# Tuning a minibinder for an Lrp/AsnC family regulator

The target is an Lrp/AsnC family transcriptional regulator from a Candidatus Bathyarchaeota archaeon.

Target sequence: MAGEIAAIINIFVETEWMEKVTEAVASLPEIVDVYEVTGEFDLVAVARANDISEFRRLIKDKVMKIKGIKSTVTSIILYTHKKDGKLIIE

Starting binder sequence: HVVRVRTDDVAEGRRRLVELAEGGARRVEVAARVEEEEHEALDRFLAAGVRLAREHRLAIEIEHPPDPDAPFDEETREGALIVTIRLRPQ

Modelled complex:
Amino acid sequence: MAGEIAAIINIFVETEWMEKVTEAVASLPEIVDVYEVTGEFDLVAVARANDISEFRRLIKDKVMKIKGIKSTVTSIILYTHKKDGKLIIE
Amino acid sequence: HVVRVRTDDVAEGRRRLVELAEGGARRVEVAARVEEEEHEALDRFLAAGVRLAREHRLAIEIEHPPDPDAPFDEETREGALIVTIRLRPQ
Repeated sequence: MAGEIAAIINIFVETEWMEKVTEAVASLPEIVDVYEVTGEFDLVAVARANDISEFRRLIKDKVMKIKGIKSTVTSIILYTHKKDGKLIIE
Repeated sequence: HVVRVRTDDVAEGRRRLVELAEGGARRVEVAARVEEEEHEALDRFLAAGVRLAREHRLAIEIEHPPDPDAPFDEETREGALIVTIRLRPQ
């Protein structure tokens, strides 16, 4: 799994664009989950890329090209401690 | 507290990010203007950020500006993108 990137993409969406943006983000093969959330952001997407180049293309050439997205803040997942209710480490 | 660097040269941004994190800075923010064609340099910048976060146990966020038509400033050109890597204690 060396080189693989997992990330949480926080997305600000133009108000009247939620349906279109959600649909576009959810259609991307690198996106494994999409949540509509309350708070500072509008959508949270979980992404997986096989390497840094695929991650760069996902953000720069796909996500940021979706009309209706105001901005993104992406957190890189350094470790997954629990997934789908199950502990990953030991 | 926060060491902030802004540059119109993403390779310089990468070098500054590495220098600061290896020098012990705990809160670093490097914003680099990236031309549309600078794929490899951007990849190296992102890869350095991820490596440093893992190696130094720092949280990493990657920010992209809102709307490609964002208000002008002296570091922004038409077709260019600002990519900000933020490192902070976990």

Every structure and binding outcome here comes from computation, not from measurement.

## The helix face and the neighbouring strands

Problem: Binder E36, in a loop, only grazes target K60. Suppose E36P were present. Would this become a poorer binder?

Solution: No, it is predicted to be a better one, and becomes the running best. The P36 backbone hydrogen-bonds to target K60, while binder L42, D43 and R77 gain packing against target K60, R56 and K65, respectively. Proline's rigidity may hold the loop in a useful shape.

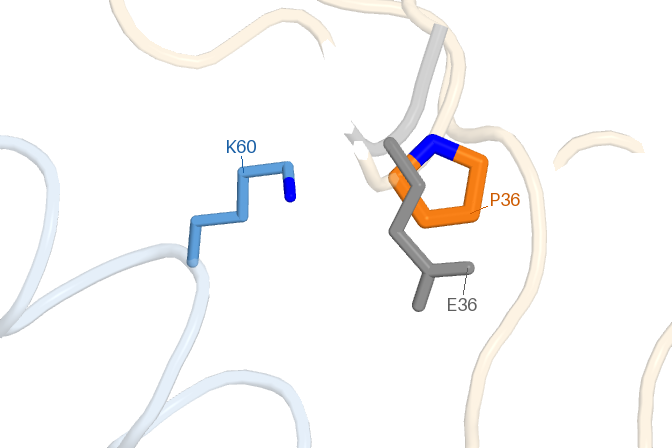
E36P beside target K60, with the old side chain gray, the new one orange and the target blue. Dashes in these pictures mark polar contacts in a single prediction; the text counts only contacts that most of the models share.

Problem: Binder helix residue L46 rests against target I52 and R56, and binder strand residue E61 against target V73. How would you characterise the outcome of L46D/E61Q?

Solution: Predicted binding is severely impaired, and the pair is dropped. The candidate cannot be placed reliably on the target, so its contacts are unknown. Burying a charge where leucine sat is a plausible cause, but neither replacement is tested alone.

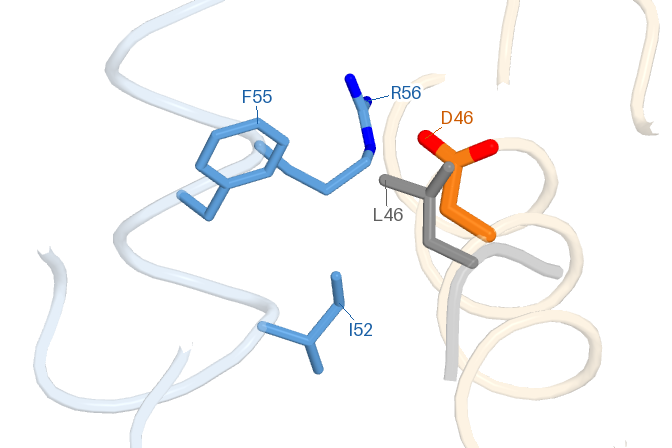
L46D with target I52, F55 and R56.

Problem: Binder helix residue H39 leans on target R56, while binder strand residue R88 has no lasting contact. What would happen to binding with H39N/R88T?

Solution: It is predicted to improve, and both replacements carry forward. N39 keeps the packing and hydrogen-bonds to target R56 and K60, while T88 stays off the interface. An amide oxygen suits these basic side chains, though the gain cannot be assigned to either replacement alone.

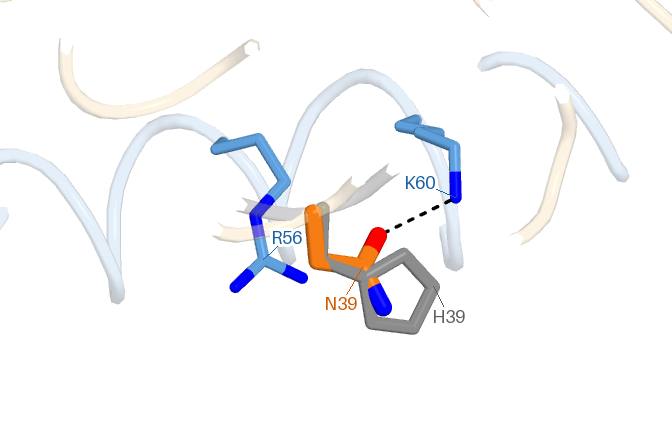
H39N with target R56 and K60.

Problem: Binder L81, on a strand, brushes target K60. Should L81F bind worse than the running best?

Solution: No, the prediction is about the same, so L81 stays. F81 packs against target M64 while binder H64 loses that contact, perhaps an even trade.

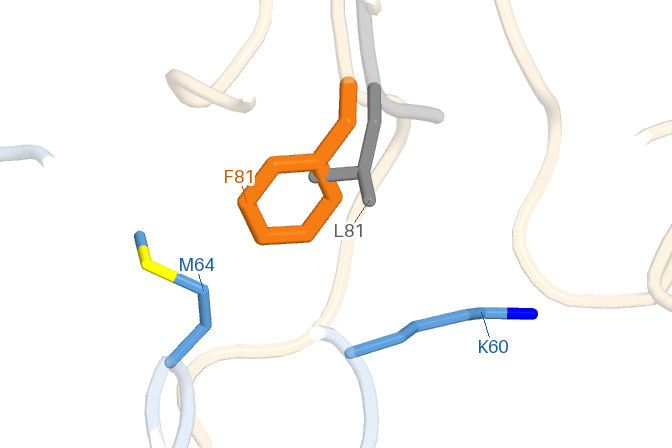
L81F with target K60 and M64.

Problem: Binder H64, on the strand that pairs with the target, sits against target I59 and M64. Would H64F make a poorer binder?

Solution: No, a better one by prediction, and F64 is kept. It packs against target I59 alone, so added contacts do not explain the gain. Phenylalanine may suit this greasy patch better than histidine's ring does.

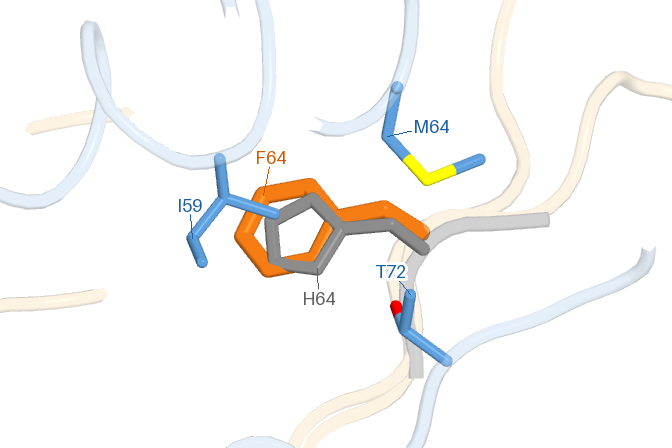
H64F with target I59, M64 and T72.

## Loops and the helix end

Problem: Binder loop residue D8 makes no consistent contact with the target. What is the binding outcome of D8N?

Solution: Predicted binding is essentially unchanged, and D8 stays. N8 does not engage the target either. A salt bridge from binder E78 to target K65 disappears without evident cost.

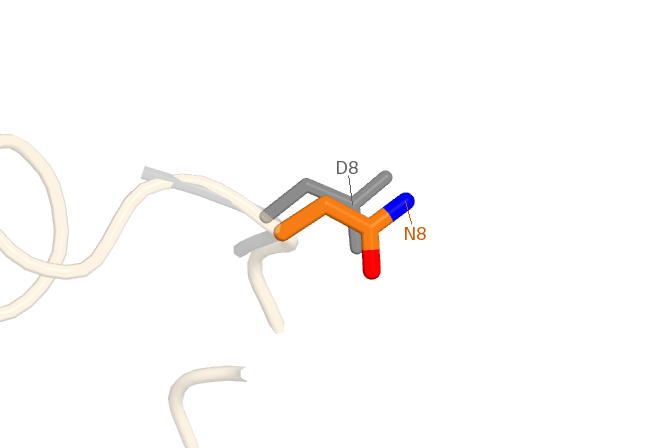
D8N, with no target residue near enough to draw.

Problem: Binder A25, in another loop, is also off the interface. Suppose A25H were introduced. What would happen to binding?

Solution: Little change is expected, and A25 remains. H25 finds no partner. Elsewhere, binder R77 gains a hydrogen bond to the target I66 backbone, possibly offsetting the contacts that binder V50 and E78 lose with target I76 and K65.

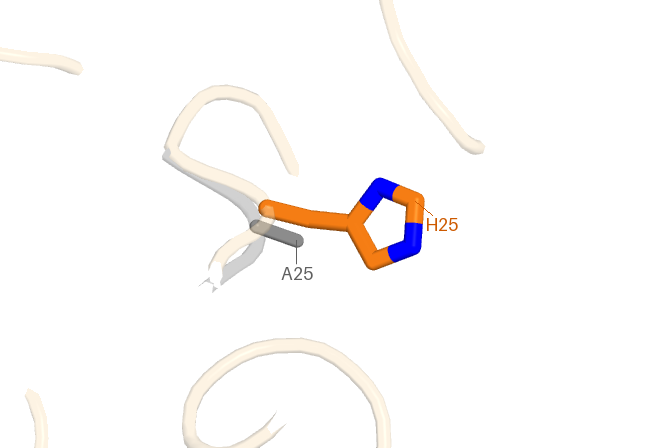
A25H, with no target residue close enough to show.

Problem: Binder R54, late in the helix, hydrogen-bonds to the backbone of target E4. Should R54E bind worse than the running best?

Solution: No, it is modelled as about equal, and is not adopted. E54 loses the bond and just brushes target L78, while binder F64 picks up target M64. That hydrogen bond appears dispensable.

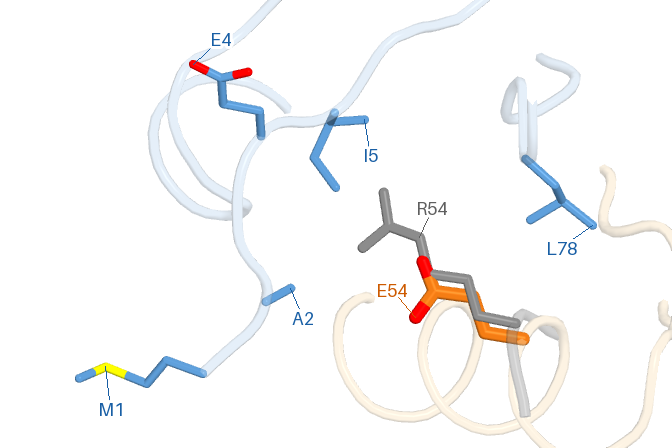
R54E with target M1, A2, E4, I5 and L78.

## Around the target helix

Problem: Binder F64 rests on target I59. Suppose F64Y were present. Would the candidate be a poorer binder?

Solution: Yes, it is predicted to be poorer, so F64 stays. Y64 touches target I59 and M64, but binder L46 loses its packing against target F55. A hydroxyl at the tip of a rigid ring may be hard to accommodate, nudging the nearby interface.

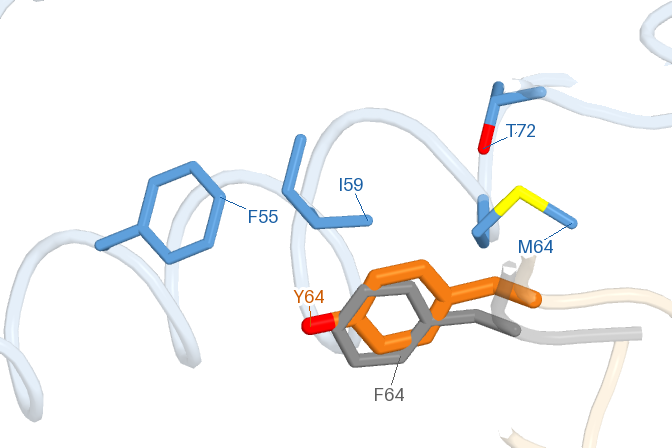
F64Y with target F55, I59, M64 and T72.

Problem: Binder N39 lies against target R56 and hydrogen-bonds to target K60. How would you characterise the outcome of N39D?

Solution: Computed binding is about unchanged, and N39 is retained. D39 keeps the packing and forms salt bridges with both residues, but lies near the negative target D61. That repulsion may cancel the benefit, as may the contacts that binder L46 and E78 lose with target F55 and K65.

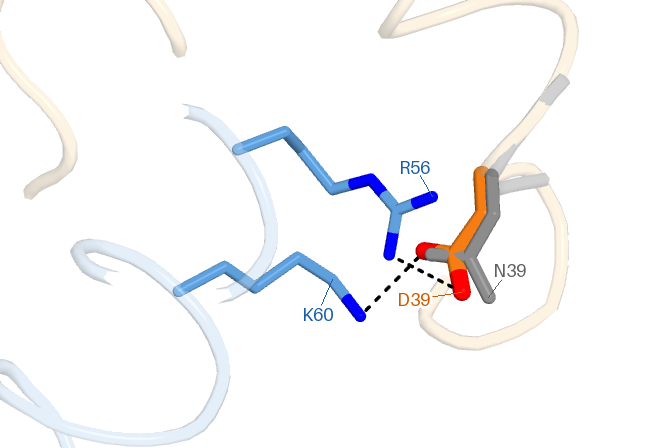
N39D with target R56 and K60.

Problem: Binder helix residue E55 has no regular partner on the target. What would E55K do to binding?

Solution: Very little, by prediction, and E55 stays. K55 also lacks a partner, which probably explains why reversing the charge goes unnoticed.

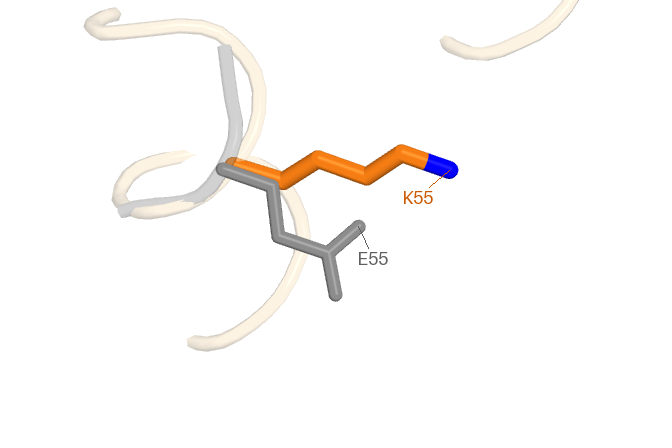
E55K, with no target residue within drawing range.

## The paired strand and the binder's tail

Problem: Binder I62 nestles against target F55 and I76, and its backbone hydrogen-bonds to that of target T74. Should I62S bind worse than the running best?

Solution: No, about the same is predicted, and I62 remains. S62 gives up the packing but keeps the backbone bond, and binder F64 gains contact with target M64. Strand pairing may matter more here than the side chain.

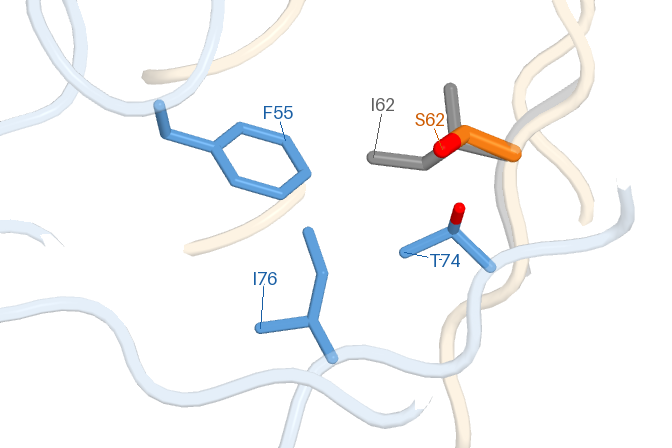
I62S with target F55, T74 and I76.

Problem: The binder's C-terminal Q90 skims target L78. Would Q90A make a poorer binder?

Solution: No, it is modelled as about as good, and Q90 stays. A90 makes no lasting contact, suggesting that the light touch contributes little.

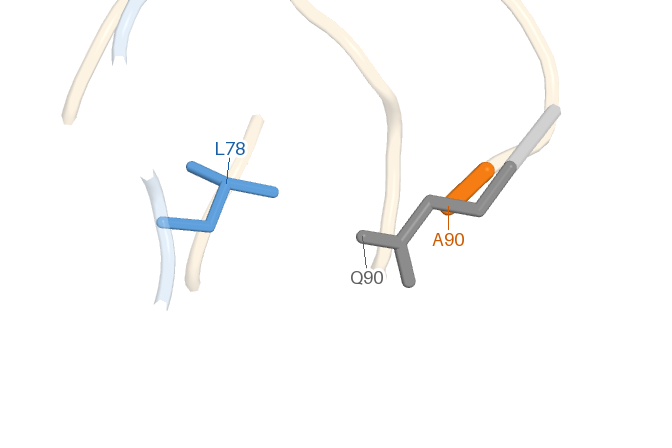
Q90A with target L78.

Problem: Binder I62 still contacts target F55 and I76 and pairs with target T74. What is the binding outcome of the bulkier I62Y?

Solution: Predicted binding is about unchanged, and the candidate is set aside. Y62 keeps those contacts, while binder L46, V50 and R54 lose theirs with target F55, I5 and E4, respectively. The binder helix may shift to make room.

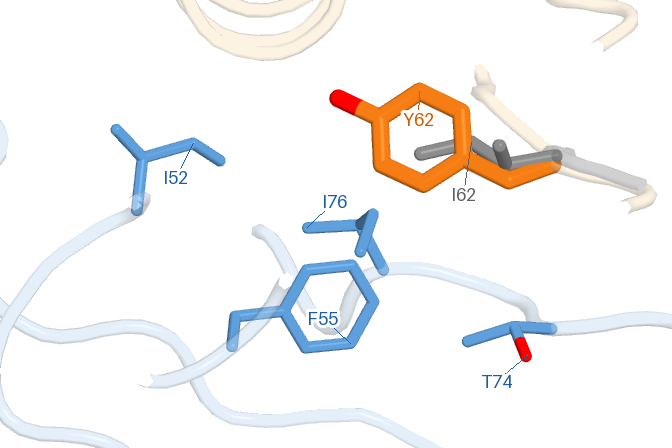
I62Y with target I52, F55, T74 and I76.

Problem: Binder Q90 is in glancing contact with target L78. Suppose Q90N were introduced. What would happen to binding?

Solution: Hardly any change is expected, so Q90 remains. The shorter amide grazes target L78 too, consistent with an undemanding chain end.

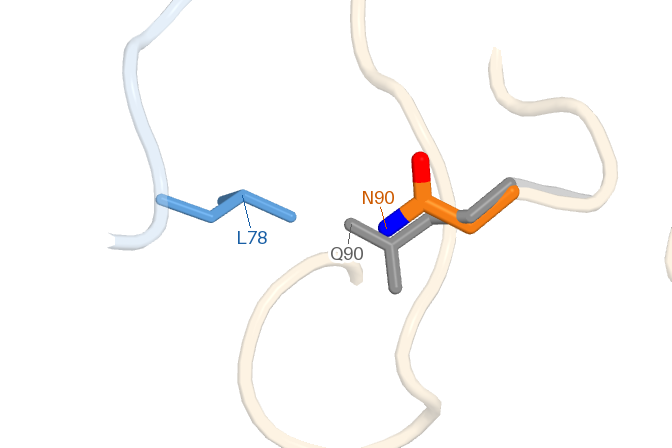
Q90N with target L78.

Problem: Binder P65 sits in the paired strand without consistently touching the target. Should P65R bind worse than the running best?

Solution: No, it is predicted to bind better, and R65 carries forward. It only brushes target M64, K70 and S71. However, binder F64 gains packing against target K60 and M64 and a backbone hydrogen bond with target T72, while binder V50 loses target I5 and I76. Proline fits strands poorly, so its removal may let the neighbouring residue pair more closely.

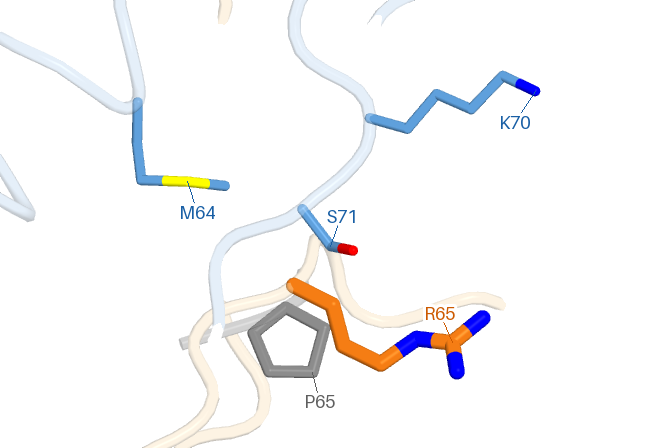
P65R with target M64, K70 and S71.

Problem: Binder loop residue R57 is off the interface, while binder F64 contacts target I59, K60 and M64 and pairs with target T72. Would R57E/F64N make a poorer binder?

Solution: No, it is predicted to be about as good, and neither replacement is kept. E57 finds no partner, and N64 retains all those contacts except target K60. An aromatic ring seems unnecessary in this background, though the two replacements are not separated.

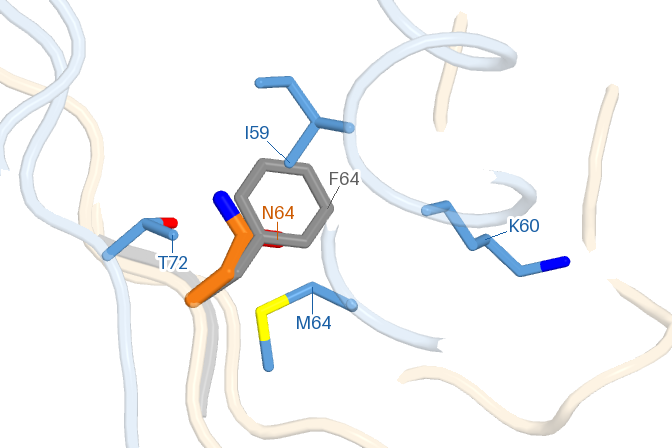
F64N with target I59, K60, M64 and T72.

Problem: Binder helix residue A53 now has no stable contact, while binder I62 meets target F55 and I76 and pairs with target T74. How would you characterise the outcome of A53S/I62V?

Solution: Computed binding is about unchanged, and the running best stands. S53 grazes target L78, and V62 keeps only the backbone bond, again suggesting that this side chain's packing is optional.

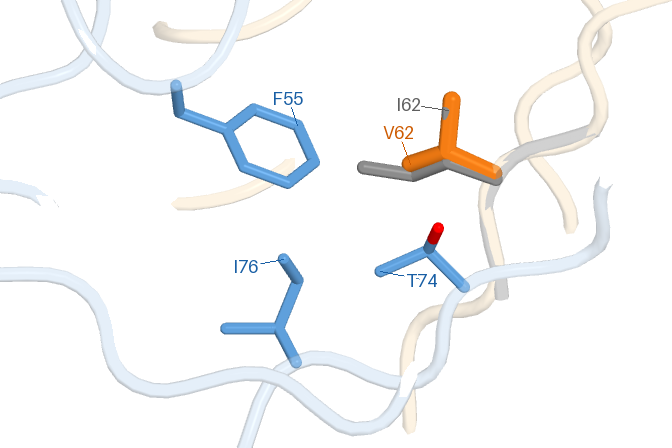
I62V with target F55, T74 and I76.

Problem: Binder F64 lies against target I59, K60 and M64, its backbone bonded to target T72. What would F64Q do to binding?

Solution: Little change is predicted, and F64 stays. Q64 keeps the strand pairing and the packing against target I59 and M64, and adds hydrogen bonds to target T72 and the target I59 backbone. A flexible amide may find polar partners that tyrosine's rigid ring cannot, although tyrosine was tested before P65R.

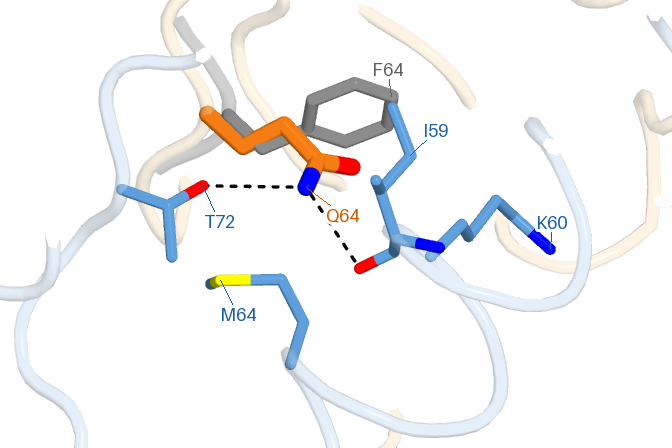
F64Q with target I59, K60, M64 and T72.

## The whole interface

The best design overall carries E36P/H39N/H64F/P65R/R88T. It is predicted to bind far better than the start, with a confidently modelled interface.

Final binder sequence: HVVRVRTDDVAEGRRRLVELAEGGARRVEVAARVEPEENEALDRFLAAGVRLAREHRLAIEIEFRPDPDAPFDEETREGALIVTIRLTPQ

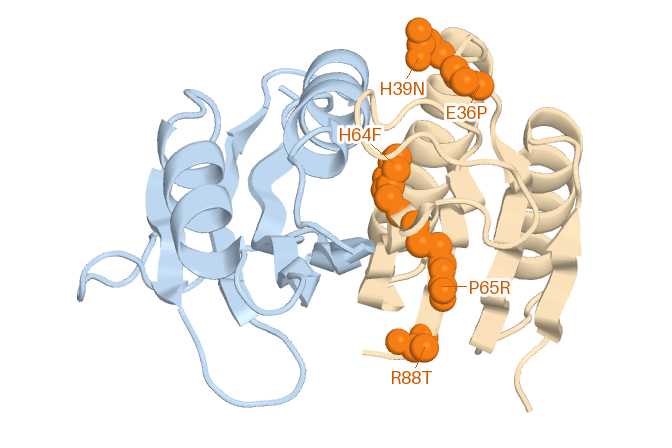
The final complex, with the target pale blue, the binder pale orange and the side chains that differ from the start as orange spheres.

The predictions favor a binder that lays a helix against the target's helix and pairs a strand with its strand. On the binder helix, they favor hydrophobic L46 against target I52, F55 and R56, supported by binder L42 and A47. Target R56 and K60 are met by a small hydrogen-bond acceptor at binder position 39 (asparagine or aspartate), acidic binder D43 and the backbone of binder P36. Binder loop residues E75, R77 and E78 add polar contacts around target K65 and K67, though none is varied directly.

Along the strand, binder positions 60, 62 and 64 pair backbone to backbone with target I76, T74 and T72. Position 62 accepts small or large side chains. Position 64 favors phenylalanine over histidine or tyrosine, with amides doing about as well once arginine replaces binder P65. The predictions argue against proline at 65, tyrosine at 64 and the L46D/E61Q pair, in which the buried charge is the likelier culprit.